The starting design was a nanobody that sat against its target, a nucleotidyltransferase domain-containing protein from an Actinomycetota bacterium, mainly through its CDR3 loop.

Target sequence: MKVGEQVKLKKRLFEILSKTYKSNNIFIFGSHAYGKPDVDSDYDIAIIVKKSSLPQYKRSRIGYSKLRGIGLPVELLVFTEDEIKRLKNVKTSLVSTILEKGLRLDR

Starting nanobody: QVQLQESGGGLVQAGGSLRLSCAASGHTSSINAMGWFRQAPGKEREFVGAINFRYGLTSYADSVKDRFTISRDNAKNTVYLEMNNLKPEDTAVYYCAASRRRRYFPGEESEFDYWGQGTQVTVSS

The two are predicted to dock like this:
Amino acid sequence: MKVGEQVKLKKRLFEILSKTYKSNNIFIFGSHAYGKPDVDSDYDIAIIVKKSSLPQYKRSRIGYSKLRGIGLPVELLVFTEDEIKRLKNVKTSLVSTILEKGLRLDR
Amino acid sequence: QVQLQESGGGLVQAGGSLRLSCAASGHTSSINAMGWFRQAPGKEREFVGAINFRYGLTSYADSVKDRFTISRDNAKNTVYLEMNNLKPEDTAVYYCAASRRRRYFPGEESEFDYWGQGTQVTVSS
Repeated sequence: MKVGEQVKLKKRLFEILSKTYKSNNIFIFGSHAYGKPDVDSDYDIAIIVKKSSLPQYKRSRIGYSKLRGIGLPVELLVFTEDEIKRLKNVKTSLVSTILEKGLRLDR
Repeated sequence: QVQLQESGGGLVQAGGSLRLSCAASGHTSSINAMGWFRQAPGKEREFVGAINFRYGLTSYADSVKDRFTISRDNAKNTVYLEMNNLKPEDTAVYYCAASRRRRYFPGEESEFDYWGQGTQVTVSS
């Protein structure tokens, strides 16, 4: 993906997801943040919301629906602030890795 | 092609425990998650729980949370469903399912590509 297309893509992802989840706390993690992505690599995106009444396996559905037609393989992971607070100090947790090495999608 | 073989179903009294196993064979390197669904007579098949292979993340339906545990034996491409404090409402055919998708928390039926034949679990009062 060309550099200019990547910037526009990240802006578009942020606009859609921040509106959908009412949150600016959105990170890219995984190969596109700190690895070597290939053409088929997913964009791994973490979204932190204040709270949710949904179990974790249900939180991503609305995000995937709103991203329909964007033309990218995107994988969404939605945490609550309480989940982040509990897990951020666990060195080996996925959450600590996202916070340490992830790239924020906001401006 | 992936084949899934369930085992461990049977009859158990309410309050009891049962462990289901699901062994995957074939092109198992393409599998990124495995999980369990169940179908009671006259009801839609429902999600029970799943384990993501990449990070070992587990998720459960609210109806079984804190009573059921999913674990994985990586060496044997096998997942287990440990069912504790069983209730008559847990009576169903339990299906193992496998997903090629890289979802962190899979739970929708359409996310699972391979299905076992099912094993009956009956919980008597």

Residues are numbered sequentially along each chain, not by an antibody scheme. All structures and binding effects were computed rather than measured.

In CDR3, Arg102 lay against the target's Glu75, while Arg103 formed a salt bridge with that glutamate and leaned on Tyr64. The binder's Tyr104 hydrogen-bonded to the target's Asp44 and rested on Phe29 and the strand from Glu75 to Leu77. Beside it, Phe105 met the target's Gln56, Tyr57 and Leu77, and Glu108 paired with the target's Arg61. Outside CDR3, the binder's Tyr55 touched the target's Leu94, and framework Phe47 touched the target's Tyr57.

The first design changed arginine 102 to tryptophan and arginine 103 to tyrosine. Its predicted affinity was far lower than that of the start, which remained the running best. The model could not place it reliably. Bulky aromatics had replaced both positive charges beside the target's Glu75, a plausible cause, though neither mutation could be blamed individually.

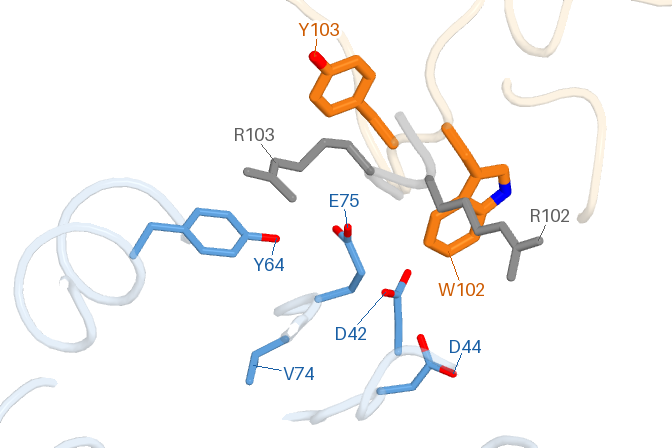
Arginine 102 to tryptophan and arginine 103 to tyrosine near the target's Tyr64 and Glu75, with old side chains gray, new ones orange and target residues blue. In every panel, a dashed line is a polar contact in that particular model; the text follows the consensus of the predictions, so the two can differ.

Mutating serine 59 to isoleucine, in CDR2, was predicted to weaken binding. Serine had only grazed the target's Tyr57, whereas isoleucine pressed against both Gln56 and Tyr57. More contact did not make a better design.

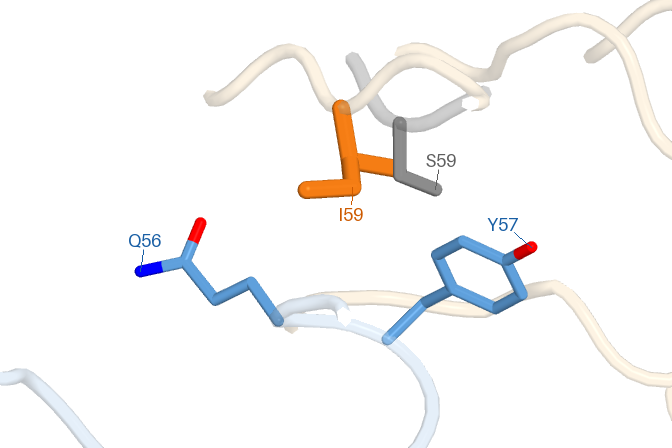
Serine 59 to isoleucine, beside the target's Gln56 and Tyr57.

Serine 59 to methionine amounted to a predicted setback. Methionine also reached the target's Tyr57, and CDR2 gained contacts elsewhere, but the binder's Arg103 lost its salt bridge to Glu75. Together, the two replacements suggested that a larger, hydrophobic side chain suited this position poorly.

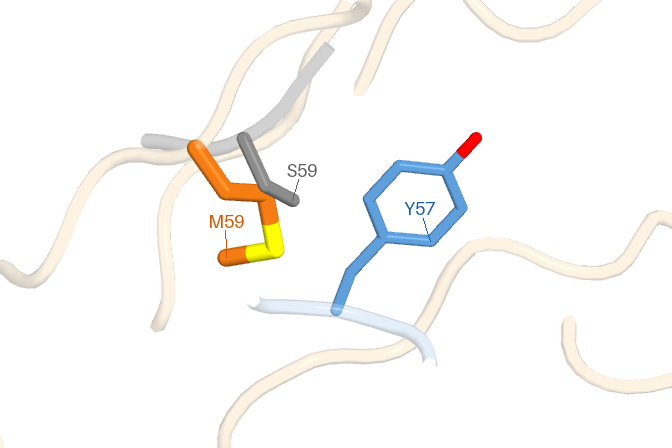
Serine 59 to methionine, beside the target's Tyr57.

With glutamate 108 changed to alanine, modelled affinity seemed about the same, and the running best stood. The salt bridge to the target's Arg61 dwindled to a faint touch. That ion pair evidently contributed little, as is common when water competes for the charges.

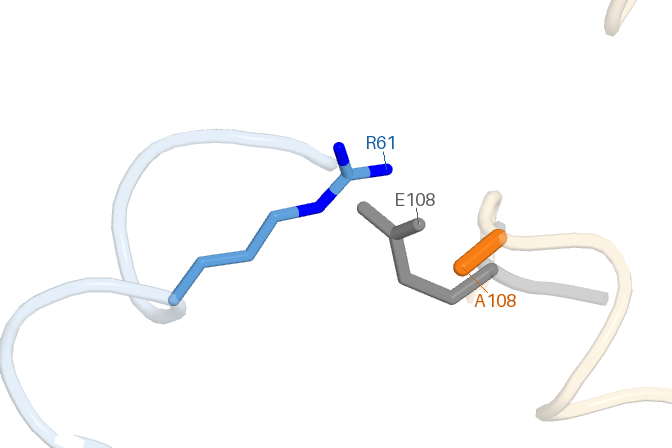
Glutamate 108 to alanine, beside the target's Arg61.

Changing tyrosine 55 to asparagine weakened predicted binding. The ring had rested on the target's Leu94, while the small polar amide found no lasting partner. The loss of hydrophobic contact was the likely cost.

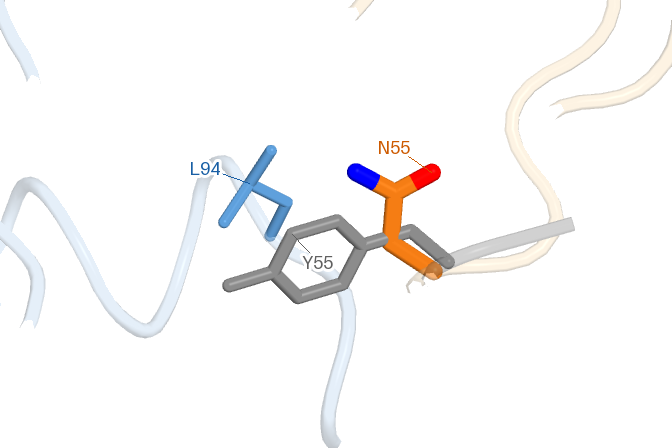
Tyrosine 55 to asparagine, beside the target's Leu94.

Arginine 54 to asparagine, combined with glutamate 108 to alanine, was a neutral change in the prediction and was not kept. The binder's Arg54 had only brushed the target's Asp44, and asparagine made no stable contact. Since the alanine alone had been neutral, Arg54 appeared to matter little in this pose.

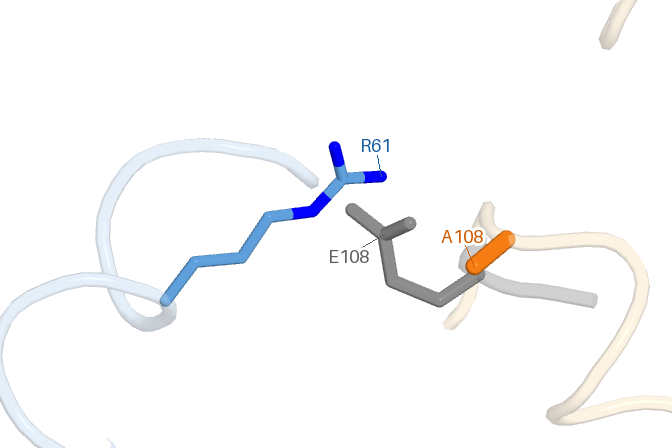
Glutamate 108 to alanine in the double mutant, beside the target's Arg61.

The design changing glycine 107 to arginine had higher predicted affinity and became the running best. Glycine had scarcely reached the target's Tyr57, but arginine lay against it and formed a hydrogen bond, as its long chain and polar tip allow. The pose also shifted. The binder's Tyr55 gained contact with the target's Phe29 and a hydrogen bond to Asp44, while the binder's Phe47, Arg103 and Tyr104 left the target's Tyr57, Tyr64 and Phe29, respectively. The benefit may therefore have extended beyond the new side chain.

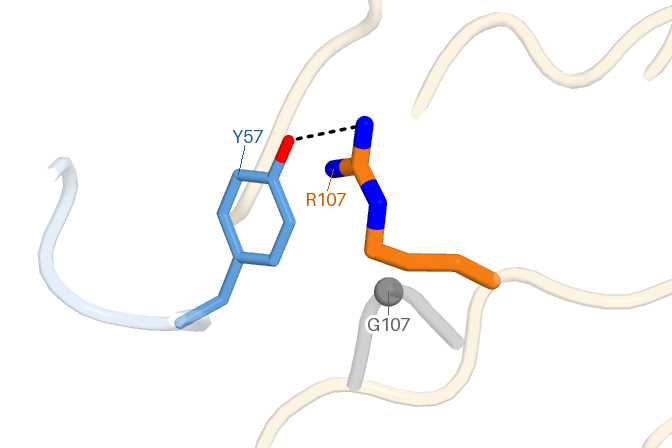
Glycine 107 to arginine, beside the target's Tyr57.

The computed effect of phenylalanine 105 to tyrosine was to weaken binding. The ring kept its contacts with the target's Gln56, Tyr57 and Leu77 and added a hydrogen bond to Gln56. Perhaps that bond did not repay the cost of stripping water from the hydroxyl.

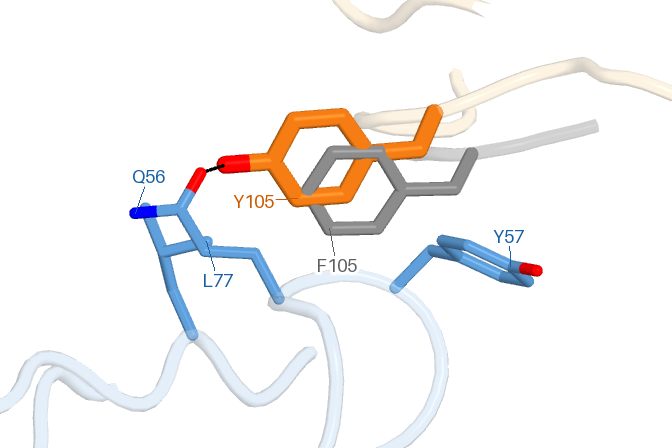
Phenylalanine 105 to tyrosine, among the target's Gln56, Tyr57 and Leu77.

Leucine 57 to phenylalanine, in CDR2, was a setback for predicted binding. Leucine had touched the target's Leu77, and phenylalanine reached Leu94 as well. However, the binder's Tyr55 lost its hold on the target's Asp44, suggesting that the larger ring disturbed its neighbor.

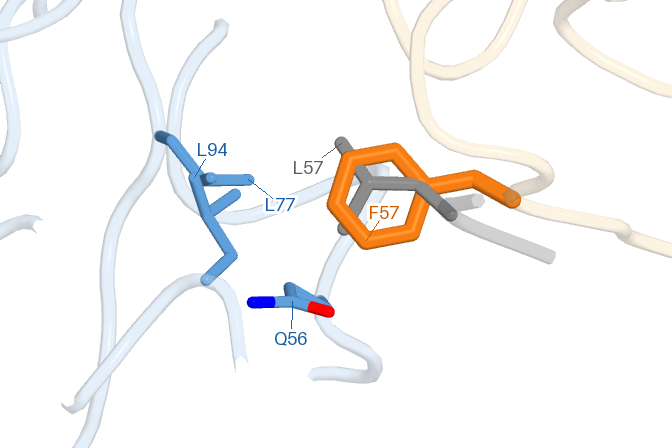
Leucine 57 to phenylalanine, near the target's Gln56, Leu77 and Leu94.

Pairing leucine 57 to phenylalanine with phenylalanine 105 to tryptophan gave far lower predicted affinity than the running best. Both positions retained their original partners, and the binder's Tyr55 again let go of the target's Asp44. The drop exceeded that for the mutation at 57 alone, implying that tryptophan added a penalty, possibly through its bulk.

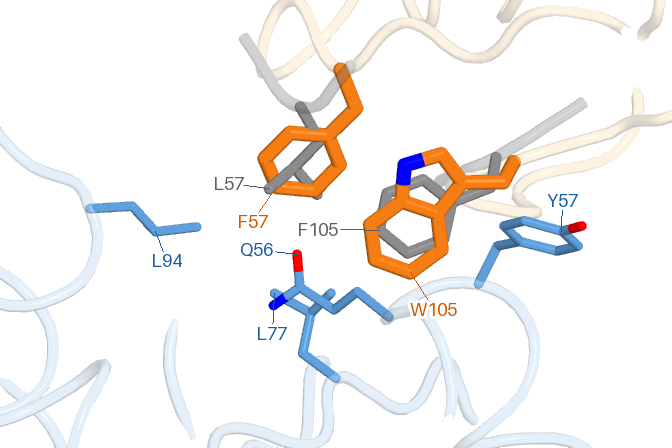
Leucine 57 to phenylalanine and phenylalanine 105 to tryptophan, near the target's Gln56, Tyr57, Leu77 and Leu94.

Mutating arginine 54 to histidine was expected to weaken binding. In the shifted pose, the binder's Arg54 formed a salt bridge with the target's Asp44, which the shorter, mostly uncharged histidine did not replace. This probably explained why an arginine that had earlier seemed dispensable now mattered.

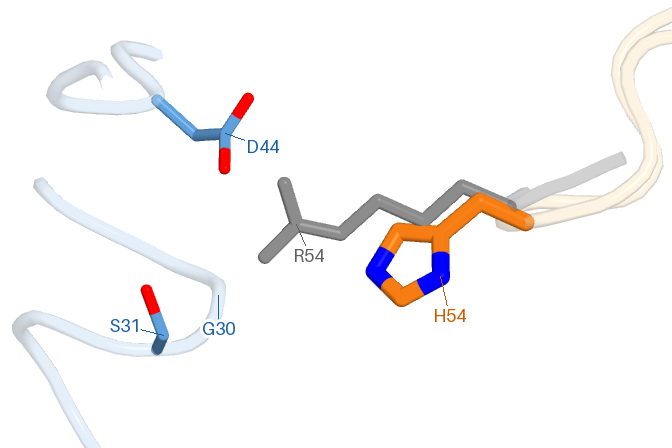
Arginine 54 to histidine, near the target's Gly30, Ser31 and Asp44.

Phenylalanine 53 to leucine with tyrosine 55 to phenylalanine was a predicted improvement, and both mutations entered the running best. Position 53 had no sustained contact with the target before or after. Phe55 gave up the hydrogen bond to the target's Asp44 but stayed against Phe29, Asp44 and Leu94. Meanwhile, the binder's Arg103 settled against the target's Tyr64 and Glu75 and hydrogen-bonded to the backbone of Val74. The hydroxyl was apparently unnecessary, but credit could not be divided between the mutations.

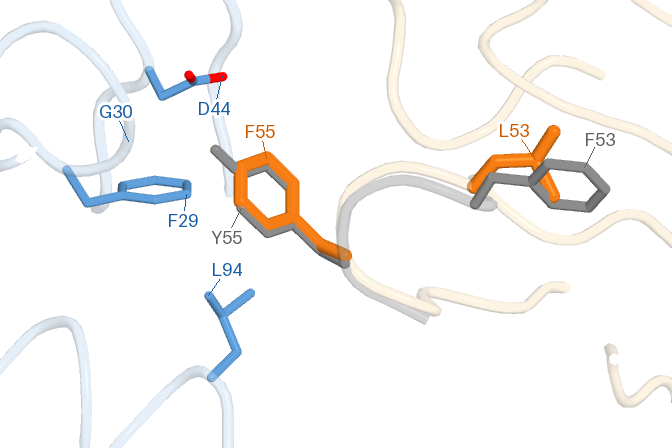
Phenylalanine 53 to leucine and tyrosine 55 to phenylalanine, near the target's Phe29, Asp44 and Leu94.

The design changing tyrosine 104 to arginine and phenylalanine 105 to tryptophan had far lower computed affinity, and no trustworthy pose emerged. It altered both rings that had covered the target's Leu77 and removed the tyrosine that bonded to Asp44. Either mutation could have been responsible.

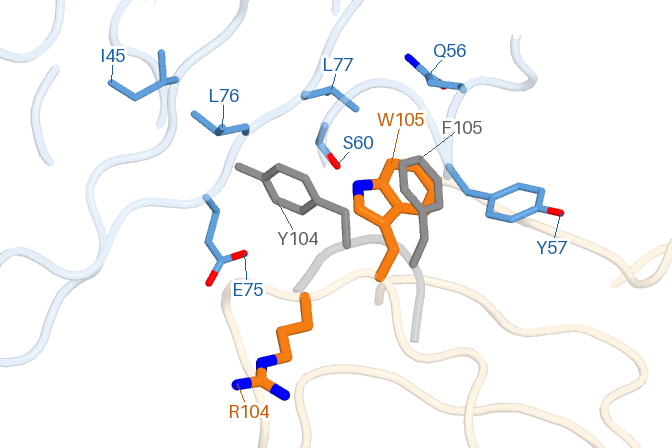
Tyrosine 104 to arginine and phenylalanine 105 to tryptophan, laid onto the earlier pose near the target's Gln56, Tyr57 and Glu75 to Leu77.

Phenylalanine 105 to methionine greatly weakened predicted binding. Methionine still touched the target's Gln56 and Tyr57 but no longer Leu77. The binder's Ser59 also lost contact with the target's Tyr57, and Arg103 lost its bond to the Val74 backbone. Hydrophobicity alone seemed insufficient without the flat, rigid ring.

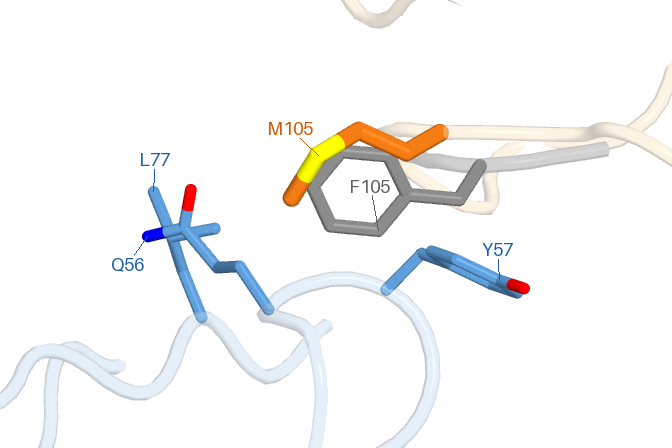
Phenylalanine 105 to methionine, among the target's Gln56, Tyr57 and Leu77.

Phenylalanine 55 to aspartate was a large predicted setback, leaving the model unsure where the nanobody sat. A carboxylate here would face the target's hydrophobic Phe29 and Leu94 and the like charge of Asp44. As with asparagine, the result pointed to a need for the ring.

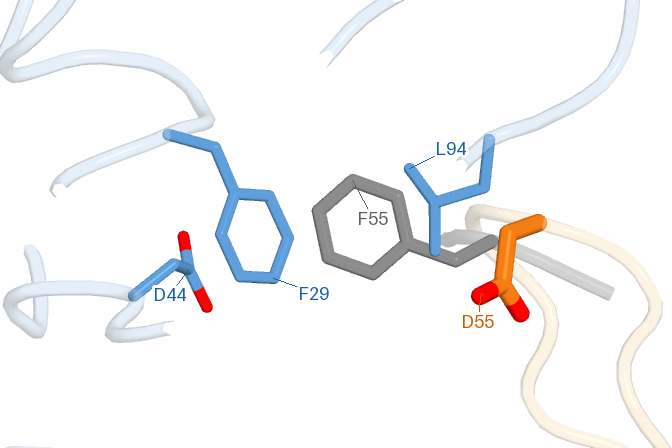
Phenylalanine 55 to aspartate, laid onto the earlier pose near the target's Phe29, Asp44 and Leu94.

With arginine 102 changed to threonine, predicted affinity was higher, and this design became the running best. Arginine had merely lain against the target's Asp42 and Glu75, whereas threonine hydrogen-bonded to both. The binder's Arg103 lost some packing against Glu75 but retained its salt bridge. A short, well-placed polar group apparently served this acidic patch better than a long, charged one.

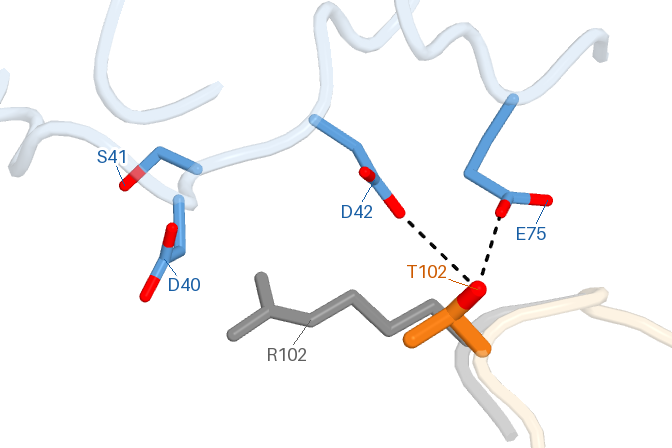
Arginine 102 to threonine, beside the target's Asp42 and Glu75.

Changing phenylalanine 105 to leucine and arginine 107 to isoleucine was predicted to weaken binding greatly. No dependable pose was found. The pair removed an aromatic contact and a hydrogen bond at the target's Tyr57, and their separate effects remained unresolved.

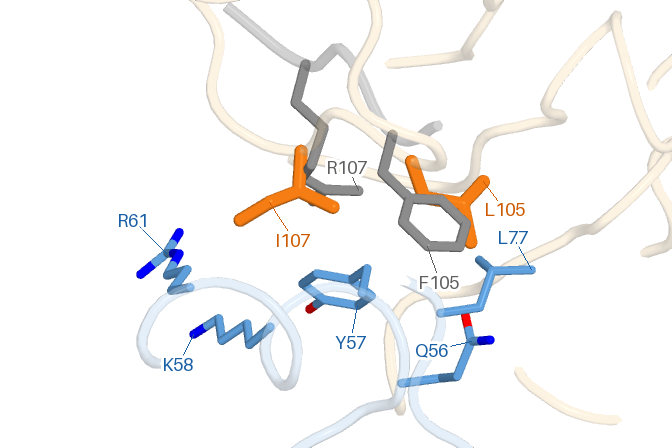
Phenylalanine 105 to leucine and arginine 107 to isoleucine, near the target's Gln56, Tyr57 and Leu77.

The best design overall carried phenylalanine 53 to leucine, tyrosine 55 to phenylalanine, arginine 102 to threonine and glycine 107 to arginine. It was predicted to bind far better than the start, with a confidently modelled interface.

Final nanobody: QVQLQESGGGLVQAGGSLRLSCAASGHTSSINAMGWFRQAPGKEREFVGAINLRFGLTSYADSVKDRFTISRDNAKNTVYLEMNNLKPEDTAVYYCAASRRTRYFPREESEFDYWGQGTQVTVSS

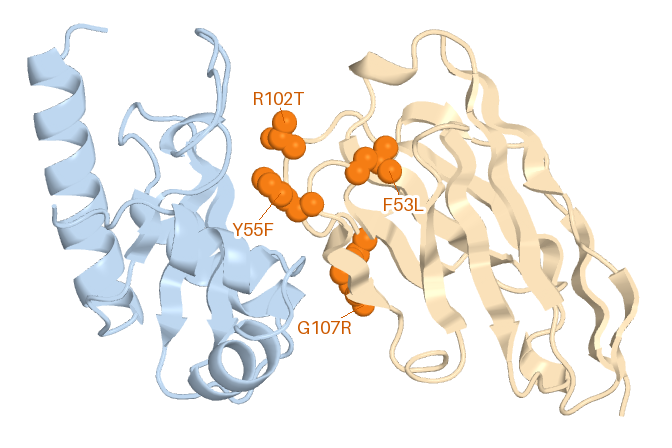
The final complex, with the target pale blue, the binder pale orange and side chains that differ from the start as orange spheres.

Against this target, the predictions favored hydrophobic contacts flanked by well-placed polar ones. The binder's Phe105 spanned the target's Gln56, Tyr57 and Leu77, and every design replacing it fared worse. Position 55 favored an aromatic ring against the target's Phe29 and Leu94, with the binder's Leu57 alongside on Leu77 and Leu94. Arginine at 107 suited the target's Tyr57.

At the target's acidic residues, the favored design offered threonine at 102 to Asp42 and Glu75, arginine at 103 to Glu75, and arginine at 54 and tyrosine at 104 to Asp44, although 103 and 104 were never mutated alone. The predictions argued against small polar or acidic residues at 55, larger hydrophobic ones at 57 or 59, and trading a well-fitted side chain for one that merely made more contacts.